User: How can a nanobody grip a helical surface where greasy side chains lie among glutamates and histidines? That is the problem at this site on a DUF1801 domain-containing protein from Flavobacteriia.

Target: MNPVEEYIERKPPEERPLWHHLRFLILESGEGITEGIKYGLPFFMHHKKIWIYLNPIKGGVDVSFMDGVQFEGVQHLLRVDGRKRVGSYRVHSVESIVHEELELLIEAAHEFKRNKS

Starting nanobody: QVQLQESGGGLVQAGGSLRLSCAASGRTDSTHRMGWFRQAPGTEREFVAAIGVYFGRTYYADSVKGRFTISIDKAKNTVYLQMNSLKPEDTAVYYCAAEVYQGGGFEVDYWGQGTQVTVSS

Backbone model:
């Protein structure tokens, strides 16, 4: 079992569907995406560079985009909380996700990597 | 719970085409992949094709690459399998499949009832 799967399986059973759903959305979004544990959290790398991580919050998960402050057209969807680079999208359940917003953010994250690297 | 309803199976001559449909209903908001498996008598169910529900990434078995095309209409929660250049060895019951979780491979959580495809020589 890979380390991200192990991390999620340690969560209470009722929380696991949200973690796996977010994990799968990110992994399915494109080519060259890998996953691992960094700083005790699930991280996703885009062609081996840190890209997105998942952070537990009370009652949910933050989907954190390493460069979210710089996303054009969609940065208003992100919580910045005084951070200079990271922007986060807060979700509480699979059923409450506004998938159109999360999909736009993930697409913006792909576009940022294509334009910046 | 997800319910899957296949349609579009039938009898077709070798070299012909057929399009299968699979309509999903119920709690489809957590479904990550949809796809098709097939089973001929006396064999194990084998993977045919899959598509990611959110980003449209496609996957094909080697035996069908270039002949079959999977697509999705997200608004209708319906997946299609366009089967071209059909061969007698494509004869099987085709099952729609849906995956809710992924741990690195396609793990089917829900199955349709199956639709028969018969390719005559």
């Amino acid at each position: 079992m890979n380390p991200v799967e192990e991390y999620i399986e340690r969560k209470p059973p009722e929380e696991r569907p949200l973690w796996h759903h977010l994990r799968f959305l990110i992994l399915e979004s494109g080519e060259g995406i890998t996953e691992g544990i960094k700083y005790g959290l699930p991280f996703f790398m885009h062609h081996k560079k840190i890209w997105i991580y998942l952070n537990p919050i009370k009652g949910g998960v933050d989907v954190s985009f390493m460069d979210g402050v710089q996303f054009e057209g969609v940065q208003h969807l992100l919580r910045v909380d005084g951070r200079k680079r990271v922007g986060s999208y807060r979700v509480h359940s699979v059923e409450s996700i506004v998938h159109e917003e999360l999909e736009l953010l993930i697409e913006a994250a792909h576009e940022f990597k294509r334009n910046k690297s | 719970q997800v319910q899957l309803q296949e349609s579009g199976g039938g009898l077709v001559q070798a070299g012909g085409s057929l399009r299968l449909s699979c309509a999903a209903s119920g709690r489809t908001d957590s479904t990550h992949r949809m796809g098709w498996f097939r089973q001929a008598p006396g064999t194990e169910r084998e993977f045919v094709a899959a598509i990611g529900v959110y980003f449209g990434r496609t996957y094909y078995a080697d035996s069908v690459k270039g002949r079959f095309t999977i697509s999705i209409d997200k608004a209708k929660n319906t997946v299609y399998l366009q089967m071209n250049s059909l061969k007698p060895e494509d004869t099987a019951v085709y099952y729609c499949a849906a995956e809710v979780y992924q741990g690195g491979g396609f793990e089917v959580d829900y199955w349709g009832q199956g639709t028969q495809v018969t390719v005559s020589s």

Reply: It has to cover nonpolar surface while leaving polar groups with partners or access to water. All structures and outcomes here are predicted, not measured. Numbering is sequential along each chain, with no antibody scheme, and each mutant is built on and compared with the running best, initially the starting nanobody.

User: Take R to E at position 27 and Y to D at 101. R27 in CDR1 grazes target E95, and Y101 in CDR3 rests on target H20. Is this a predicted upgrade or downgrade?

Reply: A downgrade, so it is dropped. No reliable binding position emerges. Adding acids near an acidic surface may cause repulsion, but the two mutations cannot be separated.

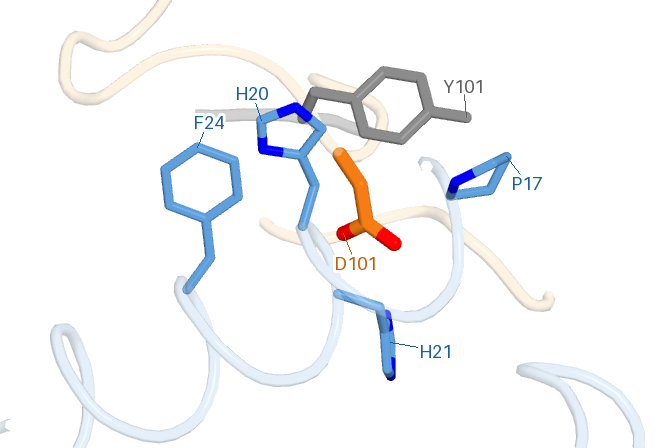
Y to D at 101 near target P17, H20, H21 and F24, with the old side chain gray, the new one orange and target residues blue. Here and below, any dashes link polar atoms that lie close in one sampled model; the text counts only contacts that most of the models share.

User: What about D to Y at 29 and H to L at 32, both in CDR1? D29 skims target H21, V94, E95 and H99. H32 hydrogen-bonds to target H21 and lies against it, F24 and L25. Is this likely to harm binding?

Reply: No, it is predicted to help, and becomes the running best. Y29 packs against target V94 and E95, and L32 against H21 and F24. The hydrogen bond goes, as does binder Y54's contact with H21. Better nonpolar coverage probably compensates, though neither mutation can claim sole credit.

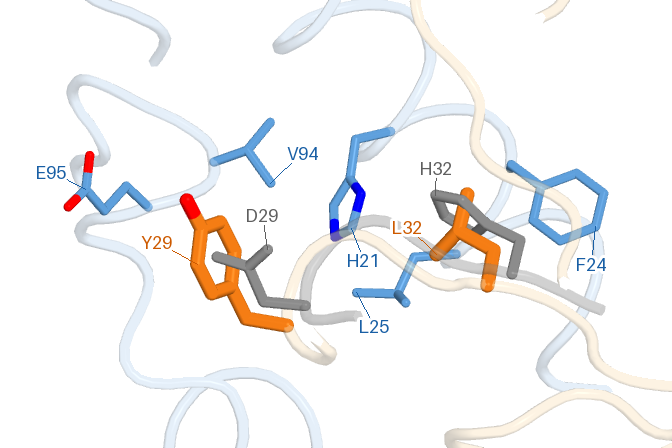
H to L at 32 and D to Y at 29, with target H21, F24, L25, V94 and E95.

User: In CDR2, consider G to K at 52 and F to Y at 55. G52 brushes target E28, while F55 sits against L25, E28, S29, E103 and I106. Can this be regarded as beneficial?

Reply: No, it is predicted to be highly detrimental, with no dependable placement on the target. Lysine may not fit, or tyrosine's hydroxyl may be buried without a partner.

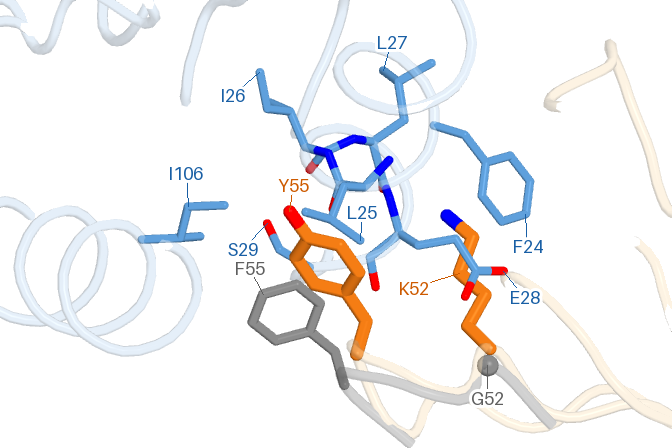
F to Y at 55 and G to K at 52, overlaid on the earlier pose, with target L25, E28, S29 and I106.

User: Give a verdict on F to H at 55 with G to H at 104: tighter, looser or the same? F55 occupies that patch around target L25, and G104 in CDR3 just reaches target H20.

Reply: Much looser in the prediction, and how it would sit is uncertain. A polar ring may cover L25 and I106 poorly, although added bulk at 104 could also be responsible.

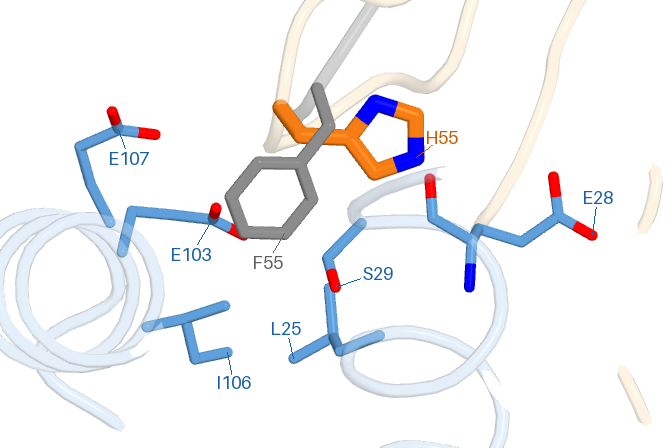
F to H at 55, with target L25, E28, S29, E103 and I106.

User: Is G to R at 52 alone, replacing the glycine that brushes target E28, an upgrade or a downgrade?

Reply: A large predicted downgrade, with no convincing bound arrangement. A nearby acid does not guarantee a useful salt bridge. The position probably lacks room, or the loop needs glycine's backbone freedom.

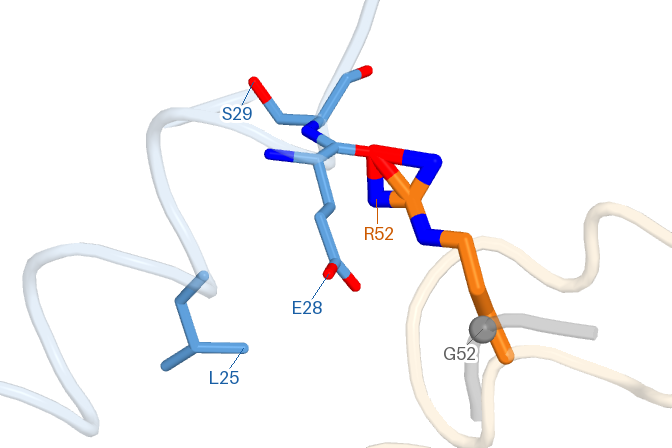
G to R at 52, with target L25, E28 and S29.

User: Are Y to F at 29 and L to I at 32 likely to be harmful? Y29 lies on target V94 and E95, and L32 on H21 and F24.

Reply: No, the pair is predicted to be about neutral, so the running best stands. F29 keeps the same partners, and I32 also reaches target L25 and E28. This suggests that the tyrosine hydroxyl is dispensable and either branched side chain fits.

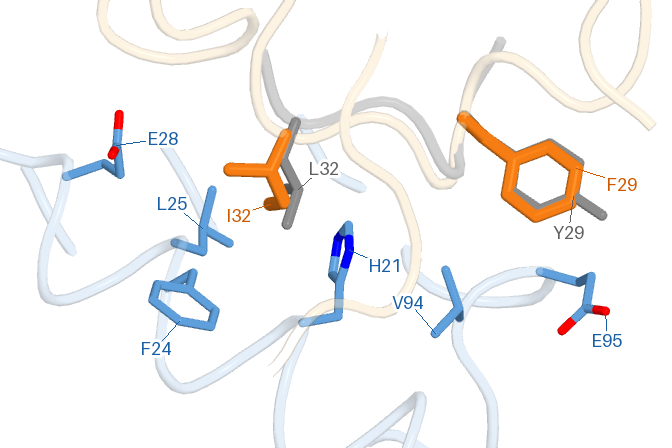
L to I at 32 and Y to F at 29, with target H21, F24, L25, E28, V94 and E95.

User: Can R to M at 33 with F to H at 55 be considered beneficial? R33 in CDR1 leans on target F24, and F55 covers the patch around L25 and I106.

Reply: No, the prediction is far worse and gives no trustworthy pose. Both mutants with H55 fare badly, which casts suspicion on it, but each carries another mutation.

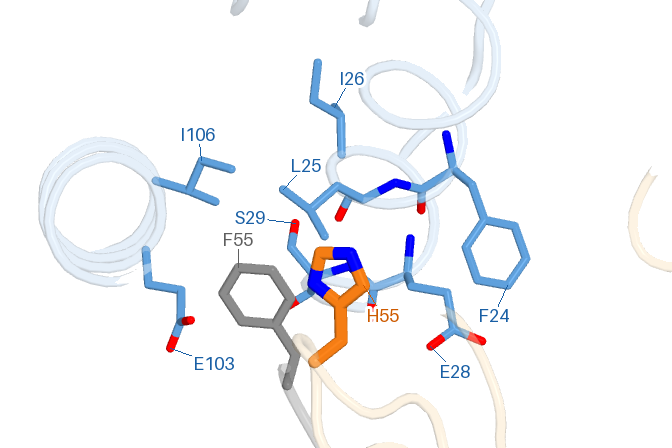
F to H at 55, overlaid on the earlier pose, with target F24, L25, E28, S29, E103 and I106.

User: Tighter, looser or the same for R to A at 33 and G to R at 103? R33 contacts target F24, and G103 in CDR3 lightly touches target E9 and H20.

Reply: Looser, as modelled. A33 makes no lasting contact, R103 only grazes target E5, and binder Q102 now meets F24. Losing the long side chain at 33 is a plausible cause, though it is not isolated.

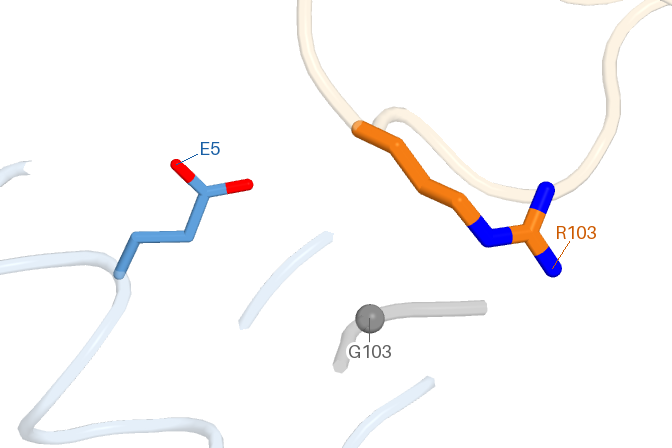
G to R at 103 near target E5, with the old binder overlaid on the new pose.

User: S30 in CDR1 skims target H21 and V94. Is S to V at 30 an upgrade or a downgrade?

Reply: Neither; it is a predicted sideways move and is not kept. Valine skims the same residues, so the position seems too peripheral for extra hydrophobicity to matter.

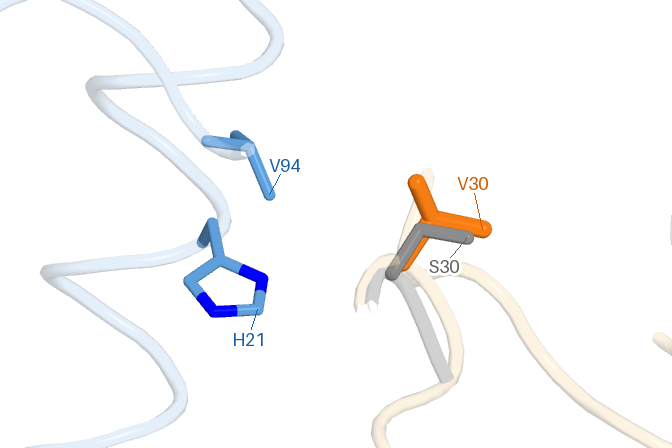
S to V at 30, with target H21 and V94.

User: Is S to A at 30 with G to L at 103 likely to hurt? S30 has those light contacts, and G103 just reaches target E9 and H20.

Reply: No, it is expected to be roughly neutral, leaving the running best unchanged. A30 touches what serine did, and L103 settles against target H20. There appears to be room at 103, but filling it brings no clear gain here.

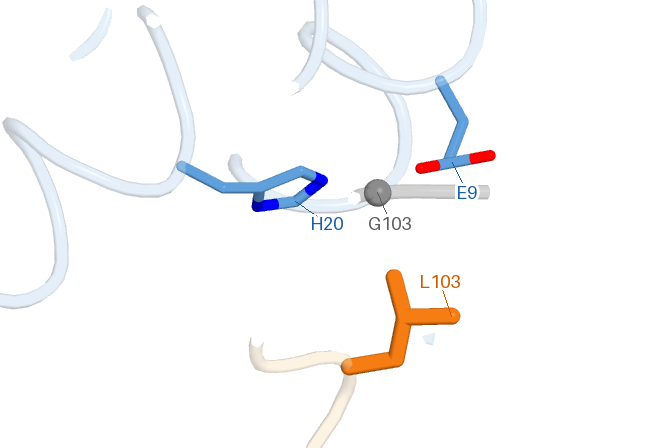
G to L at 103 near target E9 and H20, with the old binder overlaid on the new pose.

User: Can Q to G at 102 with G to R at 103 be regarded as beneficial? Q102 has no consistent target contact, and G103 grazes target E9 and H20.

Reply: Yes, it is predicted to be beneficial and becomes the running best. G102 brushes target H20, R23 and F24, R103 brushes E5 and H20, and binder Y101 no longer packs on H20. Such faint contacts explain little. Glycine may let CDR3 rearrange while arginine complements nearby acids. R103 also appeared in the poorer A33 mutant, so its context seems to matter.

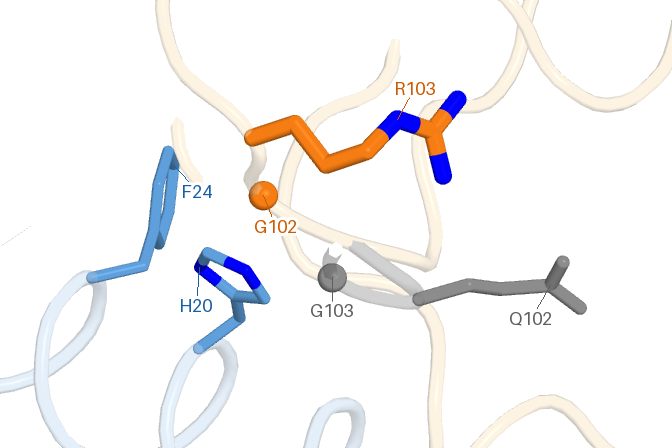
G to R at 103 and Q to G at 102 near target H20 and F24, with the old binder overlaid on the new pose.

User: Y101 now only skims target P17 and H20. What is the verdict on Y to Q at 101?

Reply: Much tighter in the prediction, making it the running best. Q101 merely grazes target H20, so its contacts do not explain the gain. Perhaps replacing a bulky ring with a flexible, uncharged side chain lets CDR3 sit better.

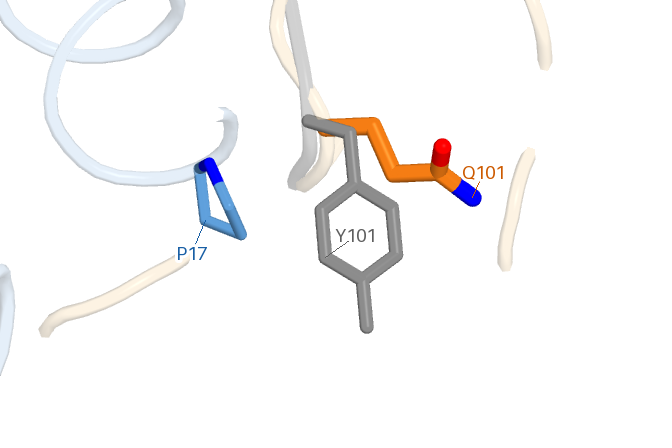
Y to Q at 101, with target P17.

User: Are R to I at 33 and Y to E at 54 an upgrade or a downgrade? Here R33 rests on target F24 and forms a salt bridge with E28. Y54 in CDR2 lies against target L25, H99 and E103.

Reply: A large predicted downgrade. I33 loses the salt bridge and scarcely reaches F24. E54 keeps tyrosine's neighbours but puts negative charge beside target E103. Lost attraction and new repulsion probably both contribute.

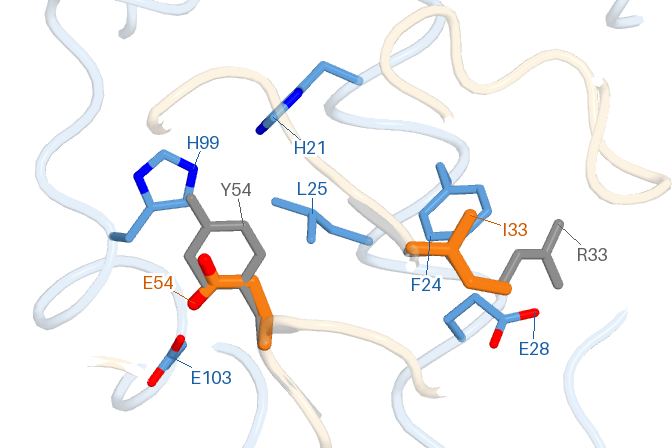
Y to E at 54 and R to I at 33, with target F24, L25, E28, H99 and E103.

User: Are Y to W at 54 and F to W at 55 likely to be harmful? Both existing rings touch target L25 and E103, with Y54 also on H99 and F55 on E28, S29 and I106.

Reply: Yes, the pair is predicted to be harmful. The old partners remain, W54 adds target L102, and W55 adds E107 and a hydrogen bond to the L25 backbone. The contacts do not account for the decline, though adjacent tryptophans might strain the loop.

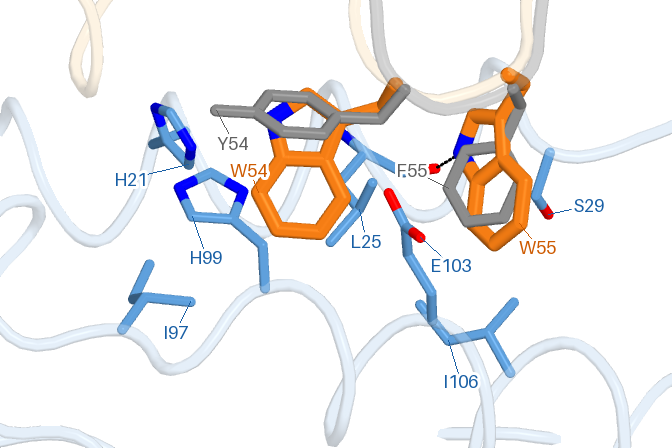
F to W at 55 and Y to W at 54, with target L25, S29, H99, E103 and I106.

User: L32 currently nestles against target H21, F24 and L25. Can L to K at 32 be considered beneficial?

Reply: No, it is predicted to be strongly detrimental. K32 hydrogen-bonds to target H21 and keeps F24 but loses L25, while binder Y54 regains H21. A hydrogen bond probably cannot repay the cost of putting a charge in a patch that accepts leucine or isoleucine.

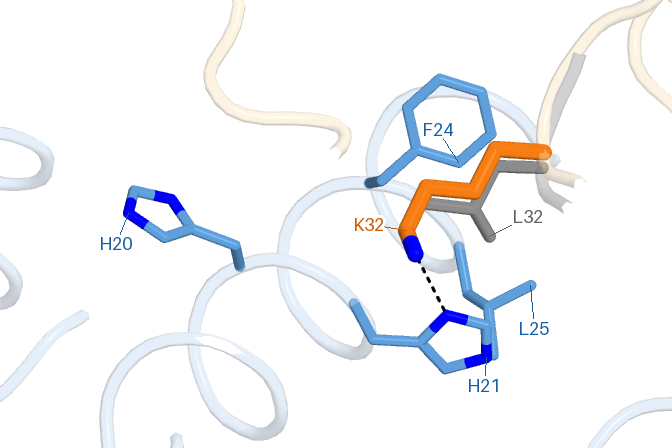
L to K at 32, with target H20, H21, F24 and L25.

User: Tighter, looser or the same for R to F at 27 and Y to L at 29? R27 now has no persistent target contact, while Y29 covers target V94 and E95.

Reply: Far looser, as computed. F27 picks up E95, but L29 leaves both partners and only skims target H21 and H99. Since phenylalanine held that spot, position 29 probably needs a ring, although F27 may share the blame.

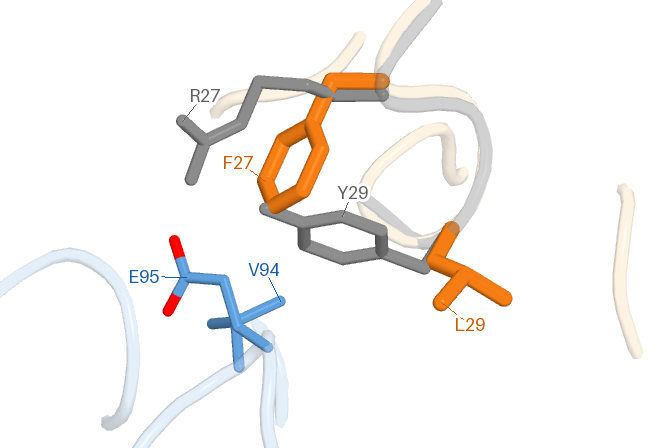
Y to L at 29 and R to F at 27, with target V94 and E95.

User: Is G to N at 52, where glycine brushes target E28, an upgrade or a downgrade?

Reply: A large predicted downgrade. N52 hydrogen-bonds to the E28 backbone, and binder R57 gains salt bridges with target E28 and E31, so the new contacts do not explain it. With lysine and arginine mutants also faring badly, limited space or a glycine-dependent loop shape seems likely.

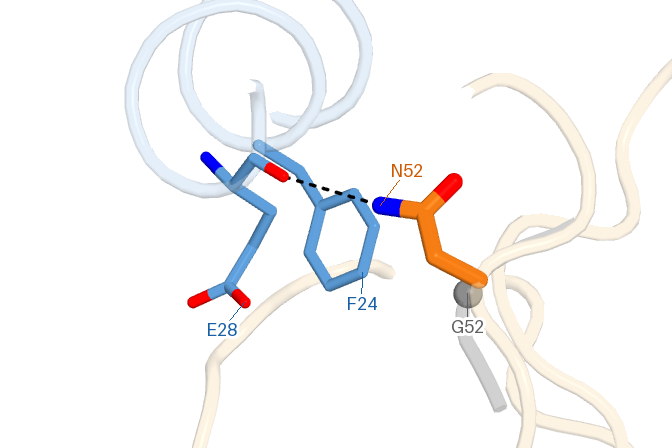
G to N at 52, with target F24 and E28.

User: Which design is best overall?

Reply: The one carrying Y29, L32, Q101, G102 and R103. It is predicted to bind far better than the start, with a confidently modelled interface.

Final nanobody: QVQLQESGGGLVQAGGSLRLSCAASGRTYSTLRMGWFRQAPGTEREFVAAIGVYFGRTYYADSVKGRFTISIDKAKNTVYLQMNSLKPEDTAVYYCAAEVQGRGGFEVDYWGQGTQVTVSS

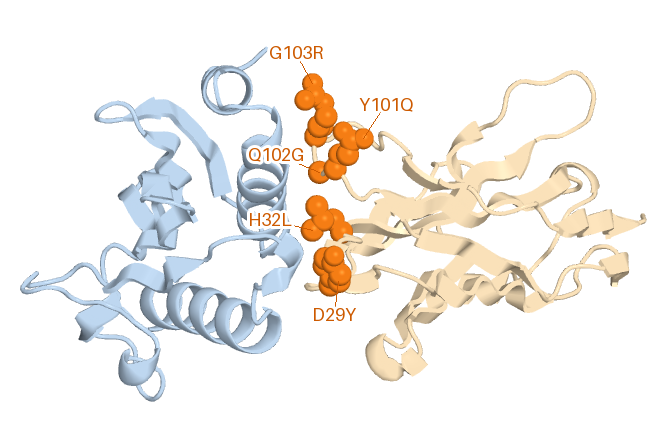
The final complex, with the target pale blue, the binder pale orange and side chains that differ from the start as orange spheres.

User: What does this target want from a binder?

Reply: The predictions favor a nonpolar centre with polar partners around it. That means an aromatic ring at binder position 29 over target V94 and E95, and leucine or isoleucine at 32 against H21, F24 and L25. Binder Y54 and F55 cover target L25 and E103, reaching H99 and I106 respectively.

Among the polar partners in the final model, binder R33 lies on target F24 and pairs with E28, which also takes a hydrogen bond from binder Y59. Binder R103 rests on target H20 and forms a salt bridge with E9. Glutamine is favored at binder position 101, as is glycine at 102 alongside R103, while position 30 tolerates small substitutions.

The predictions argue against replacing binder G52 or putting lysine at 32. Less certainly, because these mutations came in pairs, they discourage removing R33, adding acids near target glutamates, histidine at 55, and tryptophans at both 54 and 55. Extra contacts alone do not assure better predicted binding.